# A nanobody against ribosomal protein bS20

The nanobody covered a mostly helical surface of bS20, a protein of the bacterial small ribosomal subunit. Nonpolar side chains ran along this surface, with arginines, lysines and an aspartate around them.

Target sequence: MARHKSTEKRDRQSQKKRLSNRSVKSKIRTLTKHVIEALEKGDTETARKALAGAVPAIDKAGGKGIFHKKTASRKVSRLVRKVTAVKT

Starting nanobody: QVQLVESGGGLVQAGGSLRLSCAASGSTSYILAMGWYRQAPGKQREVVATSVIYGPPEYADSVKGRFTISRDNDKNTVDLQMNNLKPEDTADYYCRAEYLTRSGDVPLYWGQGTQVTVSS

Folding the sequences together gives this model.
């Protein structure tokens, strides 16, 4: 099973990109979790600060094609809505 | 720093219409959400309508079909068109906004409020 050298390089690069994309998605899940945890504690100040980290990360992932643009926009709008909906 | 100024309140007969406007002034910011809230005497402040980035507007059930929220990003305003007004719509109406700053914060701003009175 001898593979052409350029084919092996392409395979390694494709795997590296898939792993990197999963890492970005995992980071975004963690950032989103921080917003949700703050809301569960009723700590709206912390939730807004965590939102400040999450929104640019999701937007950037959408711009890089890690998420489809509409998926990234939907993630942002839903997260912002949760923070905005907190009782006053 | 952002300041929110509401206008358009007043006295109107039941069945009438009013248009509230909220103008944002101050430092350039990235708007995440703007909305209208109200507080009737002796009651808690409640959400009326919200406009969030990338998303459709949402409305309290009591105002759906009668109120319409709209944003004008060029004028940095959010308006609330209120049609078929009812005495139970009588309240102080407040504009609220959340911005993402370049320093990585999401400050929350409230306006001073504008009074709406709907007579029967």

On the target, L51, A52, V55, P56, V76 and V80 supplied the nonpolar surface. R48, K49 and R81 were positive, D59 was negative, and S73, S77 and T84 offered hydroxyl groups ahead of a short tail ending in K87 and T88. Numbering runs sequentially along each chain and follows no antibody scheme.

All structures and binding changes were computed, not measured. Each round tested a replacement in the best design so far, called the reference.

## Round 1: E58Y

Per the model, E58Y probably left recognition of the target intact. In CDR2, the glutamate had rested against target R81 and formed a salt bridge with it, whereas tyrosine only grazed it. Binder R96 also lost its contacts with target T84. The salt bridge appeared dispensable, and the starting design remained the reference.

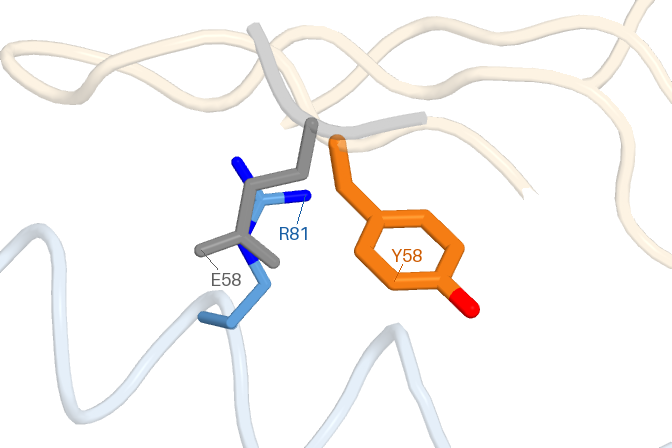
E58Y beside target R81, with the old side chain in gray, the new one in orange and target residues in blue. Here and below, any dashes link polar atoms that lie close in one sampled model; a bond that most other predictions lack is treated as absent in the text.

## Round 2: L32E

The takeaway for L32E was that predicted binding deteriorated sharply. This CDR1 leucine had lain against target L51 and V80, and with glutamate the binder could not be placed reliably. Burying a charge among nonpolar side chains was probably too costly, and leucine stayed.

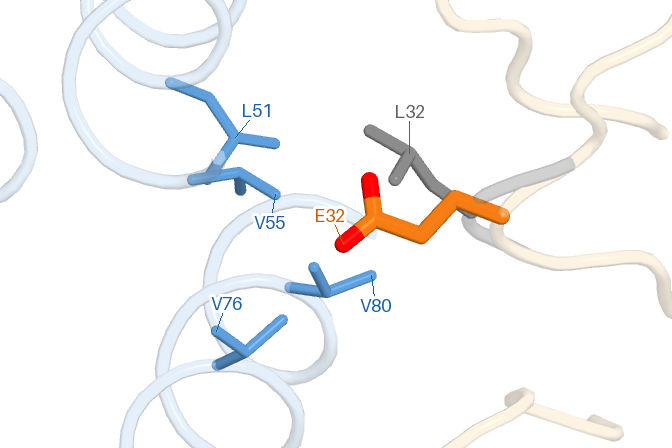
L32E, laid onto the earlier design's pose, with target L51, V55, V76 and V80.

## Round 3: I53F

I53F may have rendered the binder far less potent than the reference in modelled binding. The CDR2 isoleucine had only skimmed target V76, S77 and V80, yet phenylalanine left no dependable pose. Such light contacts did not explain the loss, though the ring may have disturbed the loop. The replacement was dropped.

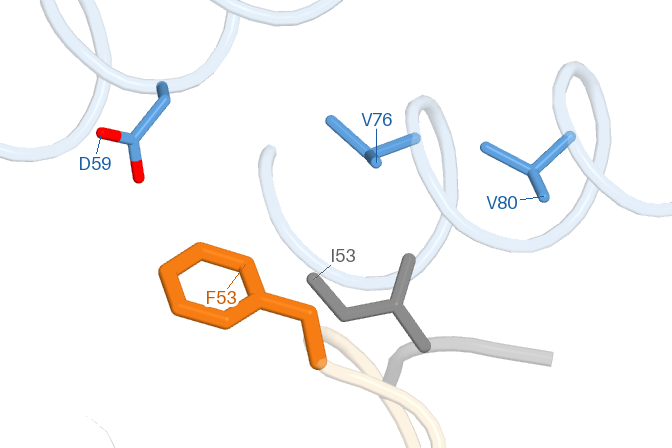
I53F with target D59, V76 and V80.

## Round 4: Y30G

The annotation for Y30G was strongly affinity-reducing, as predicted. The CDR1 tyrosine had made only glancing contact with target D59, and the glycine variant had no trustworthy pose. Removing the side chain altogether may have made the loop too flexible. The reference was unchanged.

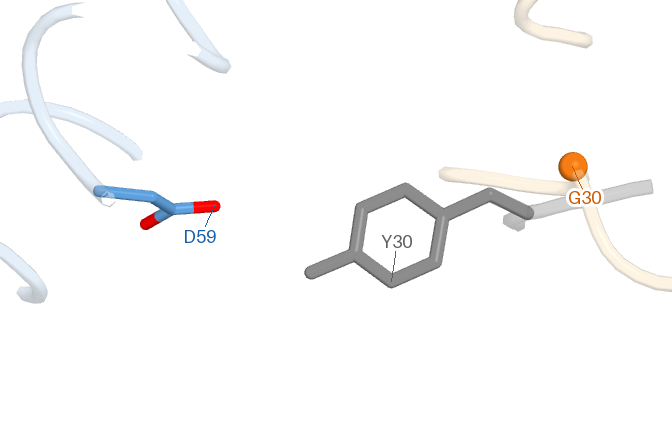
Y30G, laid onto the earlier design's pose, with target D59.

## Round 5: Y30K

Per the model, Y30K probably enhanced recognition of the target. Where tyrosine had brushed target D59, lysine formed a salt bridge with it. A long, positive side chain suited this carboxylate, and the pairing plausibly outweighed the lost packing between binder R96 and target T84. The Y30K design became the reference.

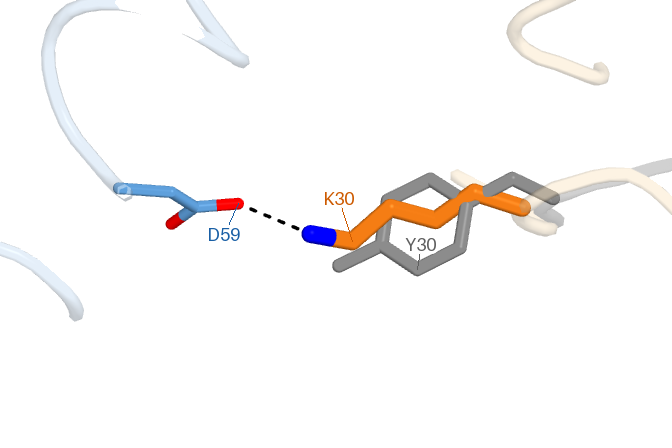
Y30K beside target D59.

## Round 6: Y54S

For Y54S, the takeaway was a steep fall in predicted binding. The CDR2 tyrosine had hydrogen-bonded to target D59 while lying against D59, S73 and V76. Serine kept only the S73 contact. Its hydroxyl probably could not reach the aspartate, and it had no ring to cover the valine. Tyrosine was retained.

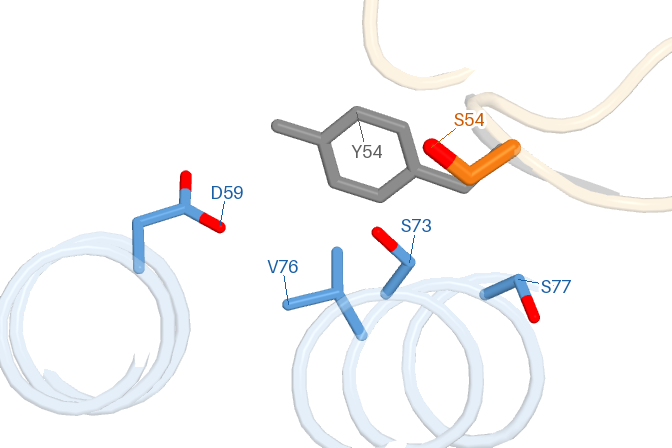
Y54S with target D59, S73, V76 and S77.

## Round 7: L32W

Relative to the reference, L32W was predicted to make the binder much less potent at binding the target. Leucine had nestled against target L51, V55 and V80, while tryptophan traded V80 for A52. The salt bridge from binder K30 to target D59 disappeared, as did the contacts of binder L100 and V106 with target P56 and L51, respectively. The bulky ring seemed to dislodge its neighbours and was not kept.

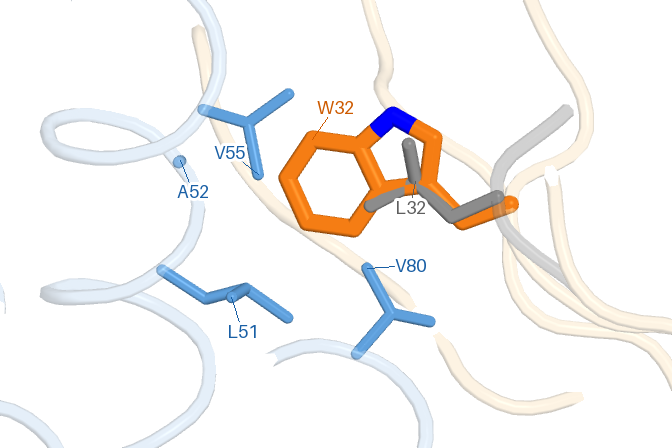
L32W with target L51, A52, V55 and V80.

## Round 8: D105E

The computed annotation for D105E was affinity-neutral. Both acids at this CDR3 position only brushed target A52. The extra methylene preserved the charge and found no new partner, so the similar result was understandable. The reference kept aspartate.

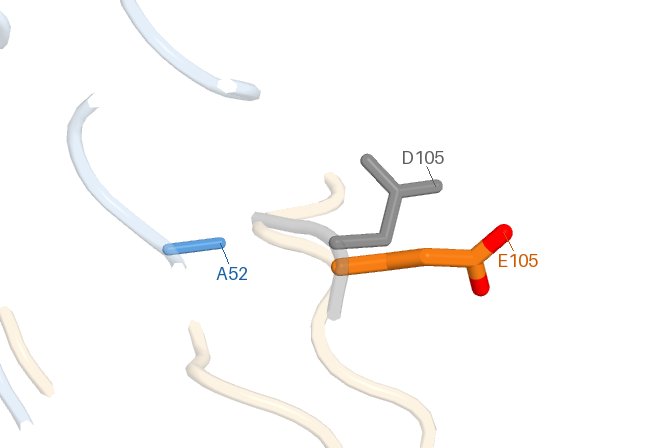
D105E near target A52.

## Round 9: G55Y

According to the model, G55Y probably left target recognition intact. The CDR2 glycine had scarcely met target S77 and R81, and tyrosine settled against both. However, R81 lost its hydrogen bond to the backbone of binder P56 and its packing with binder E58. Gains and losses may have cancelled, and glycine stayed.

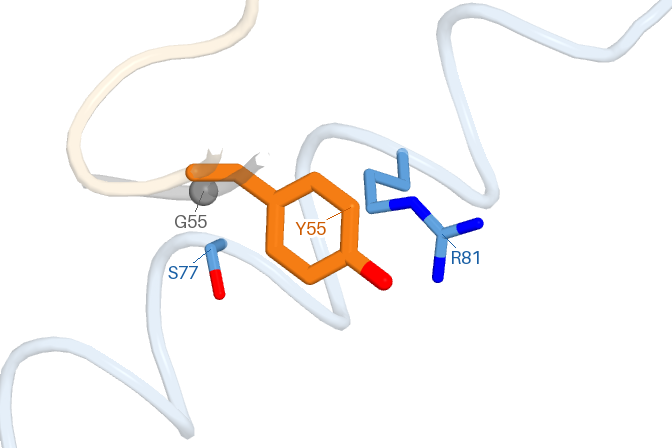
G55Y with target S77 and R81.

## Round 10: T50V

The takeaway for T50V was that predicted binding held steady. In the reference, this CDR2 threonine only grazed target R81, and the similarly sized, nonpolar valine grazed T84 instead. Binder P56 lost its backbone hydrogen bond to target R81, and binder V106 left target L51. The hydroxyl seemed unnecessary, but valine was not carried forward.

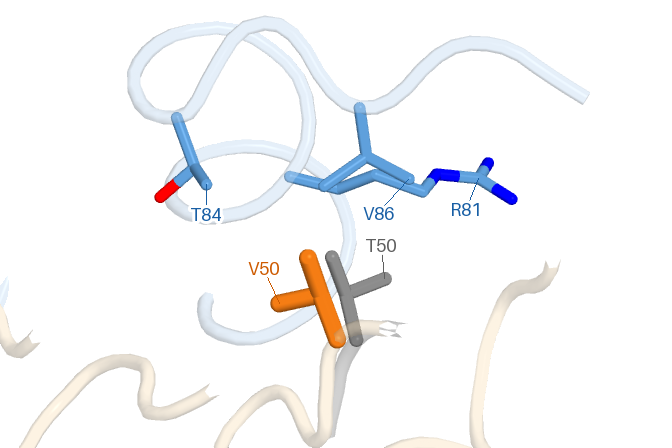
T50V with target R81, T84 and V86.

## Round 11: E98D

E98D may have made the binder more potent than the reference in modelled binding. The CDR3 glutamate had formed a salt bridge with target R48 and had both touched and hydrogen-bonded to target T84. Aspartate kept the bridge and the packing but lost the hydrogen bond. These contacts did not explain the gain, although a shorter acid may cost less flexibility to hold in place. The design carrying Y30K+E98D became the reference.

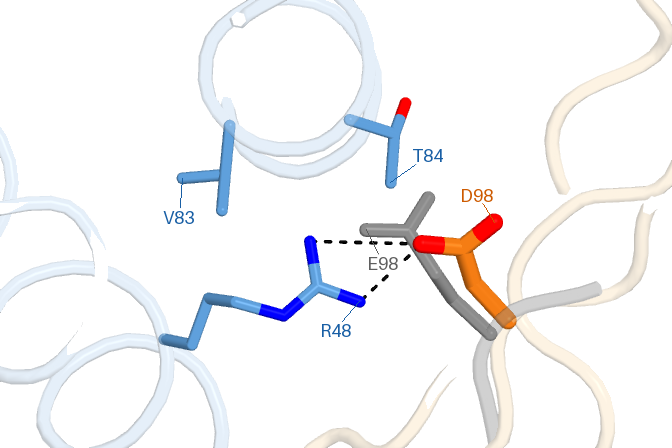
E98D with target R48, V83 and T84.

## Round 12: A33L

A33L was annotated as affinity-neutral in the prediction. Alanine and leucine at this CDR1 position both leaned on target T84. There was apparently room for a larger nonpolar side chain, but it gained no new partner, and alanine was retained.

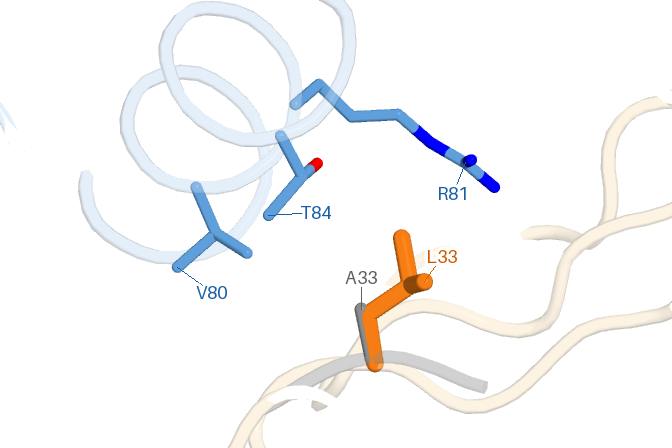
A33L with target V80, R81 and T84.

## Round 13: Y54I

Per the model, Y54I probably impaired recognition of the target severely. Isoleucine still touched target S73 and gained a backbone hydrogen bond to S77, but it lost the tyrosine's contacts with D59 and V76. Together with Y54S, this suggested that neither a small hydroxyl side chain nor nonpolar bulk could stand in for a hydroxyl-bearing ring. Tyrosine stayed.

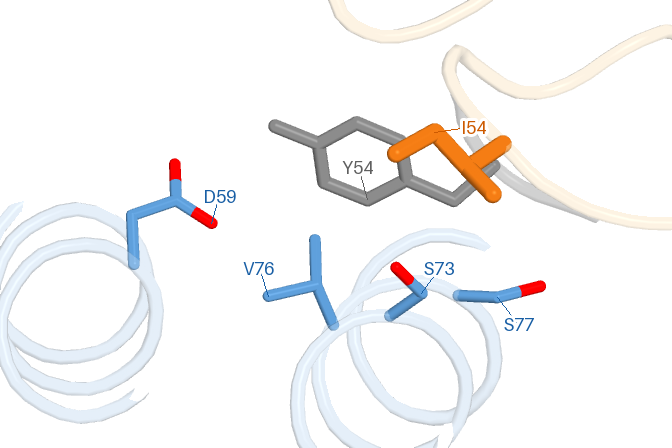
Y54I with target D59, S73, V76 and S77.

## Round 14: L100P

The takeaway for L100P was that expected binding deteriorated. The CDR3 leucine had covered target A52, V55 and P56, whereas proline made no lasting contact. Binder L32 and D105 picked up target V55 and K49, respectively, while binder L108 lost target T88. The new contacts apparently could not repay the loss of nonpolar cover, and leucine was kept.

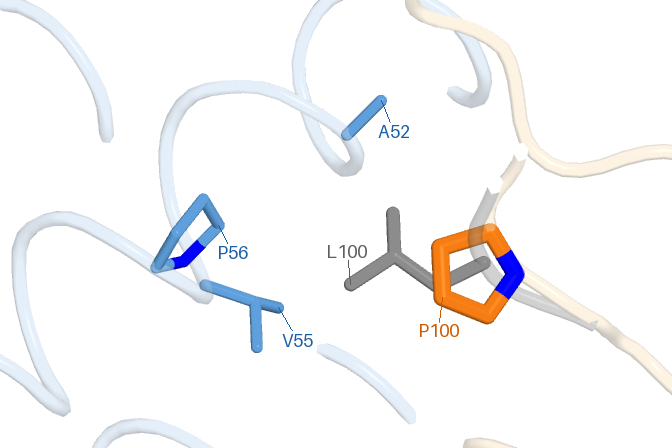
L100P with target A52, V55 and P56.

## Round 15: A33P

A33P was predicted to leave the binder far less potent at binding than the reference. Alanine had sat against target T84, and the proline variant could not be positioned with confidence. Since leucine had been tolerated here, proline's constrained backbone and missing amide hydrogen were likelier causes than size. The replacement was discarded.

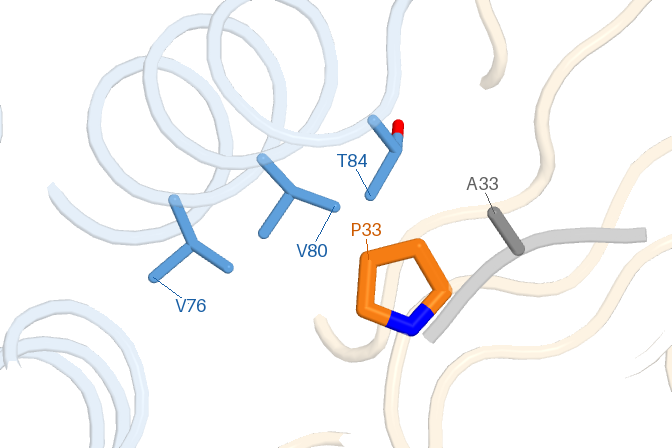
A33P with target V76, V80 and T84.

## Round 16: G104Y

The modelled annotation for G104Y was affinity-neutral. The CDR3 glycine had lightly touched target K49 and A52, and tyrosine lay against A52 and P56. Binder L100 already covered both of those residues, which may be why the ring added little. The reference stood.

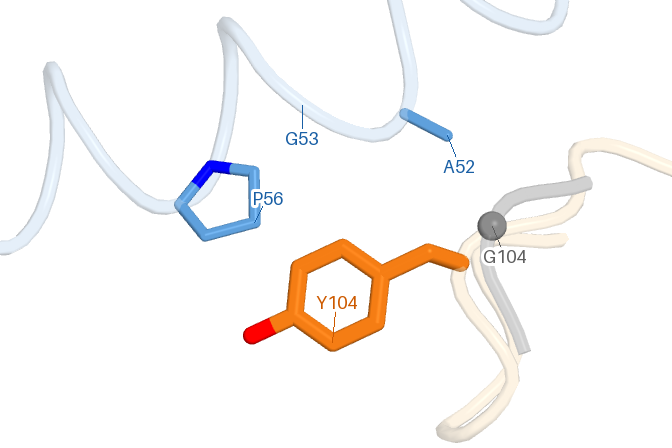
G104Y with target A52, G53 and P56.

## Round 17: L108D

Per the model, L108D probably preserved recognition of the target. This CDR3 position exchanged contact with target T88 for a salt bridge with R48. Binder Y37, R96 and W110 gained contact with target V86, while R96 lost its hydrogen bond to the backbone of target T84. The rearrangement looked like an even trade and was not adopted.

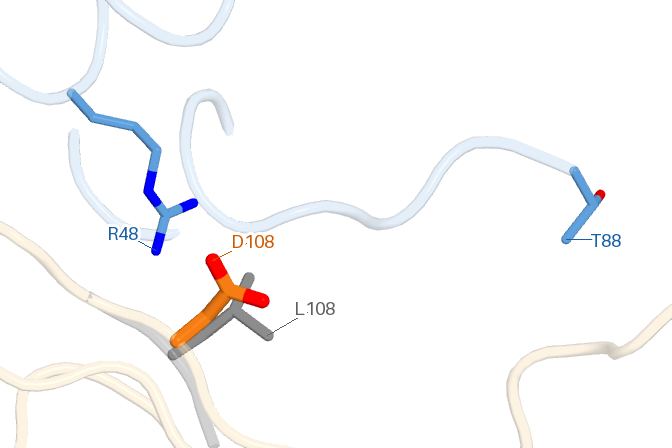
L108D with target R48 and T88.

## Round 18: D98P

For D98P, the takeaway was that computed binding deteriorated greatly. Proline still met target T84 but could not form the salt bridge with R48. Binder R96 moved away from the like-charged target R48 and lost its hydrogen bond to the T84 backbone, and binder L100 lost target V55. Both the missing charge and a distorted CDR3 may have contributed. Aspartate stayed.

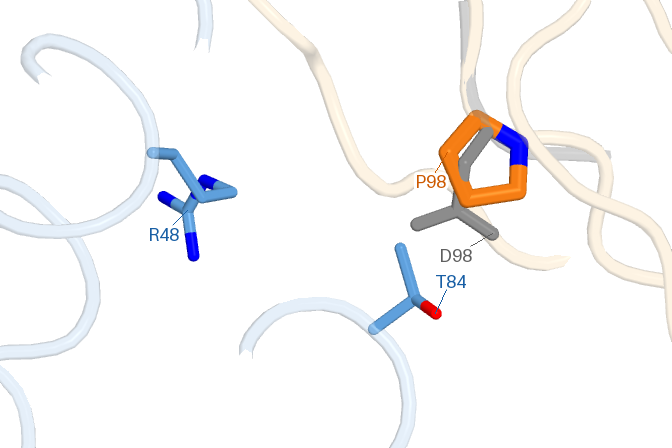
D98P with target R48 and T84.

## Round 19: E58R

E58R may have left the binder about as potent as the reference in predicted binding. Arginine still lay against target R81, but a pair of like charges replaced the salt bridge. As with E58Y, charge here seemed to matter little, perhaps because water screened it. The reference was unchanged.

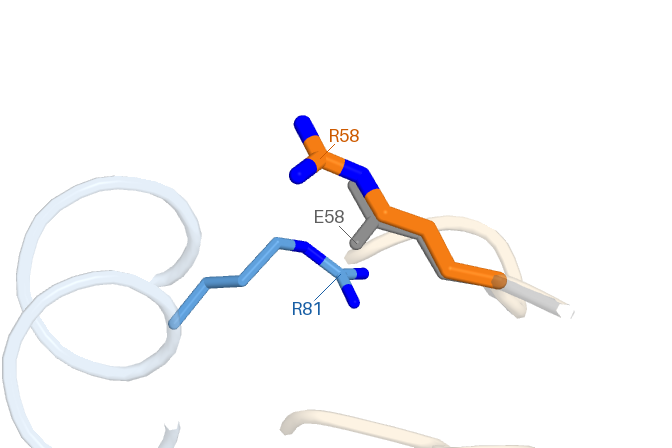
E58R beside target R81.

## The final design

The best design carried Y30K+E98D. Its predicted binding was far better than that of the starting nanobody, and its interface was modelled with confidence.

Final sequence: QVQLVESGGGLVQAGGSLRLSCAASGSTSKILAMGWYRQAPGKQREVVATSVIYGPPEYADSVKGRFTISRDNDKNTVDLQMNNLKPEDTADYYCRADYLTRSGDVPLYWGQGTQVTVSS

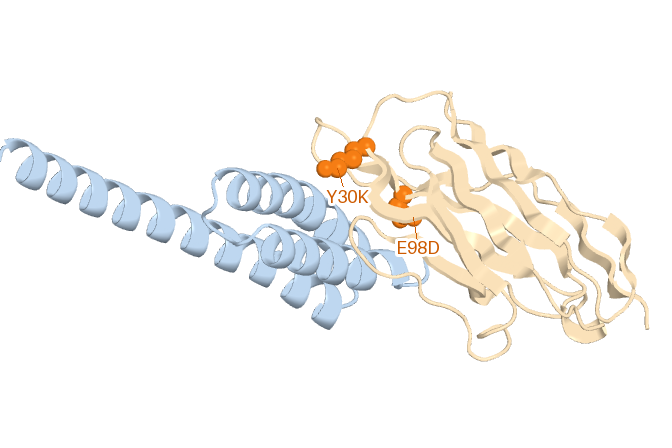
The whole final complex, with the target in pale blue, the binder in pale orange and the side chains changed by Y30K+E98D as orange spheres.

## What this target wants from a binder

The predictions favored nonpolar contact along the helices, with polar partners for target D59 and R48. Target D59 was best served by a lysine at binder position 30 and a tyrosine at 54, whose ring also covered target S73 and V76. Target R48 paired with an acid at binder position 98, where aspartate did better than glutamate.

For the nonpolar surface, the predictions favored leucine at binder position 32, against target V80, and at 100, across target A52, V55 and P56. Alanine or leucine at binder position 33 suited target T84. Binder V52 and V106 also lay on the helices, and framework Q44 hydrogen-bonded to target K87, but these positions were never varied.

The predictions disfavored an acid or a bulky ring at binder position 32, phenylalanine at 53, glycine at 30, serine or isoleucine at 54, and proline at 33, 98 or 100. They were largely indifferent to the replacements tried at 50, 55, 58, 104, 105 and 108, even those that added packing or a salt bridge. What they favored was keeping the well-fitted leucines and tyrosine while tuning the charged side chains that faced target D59 and R48.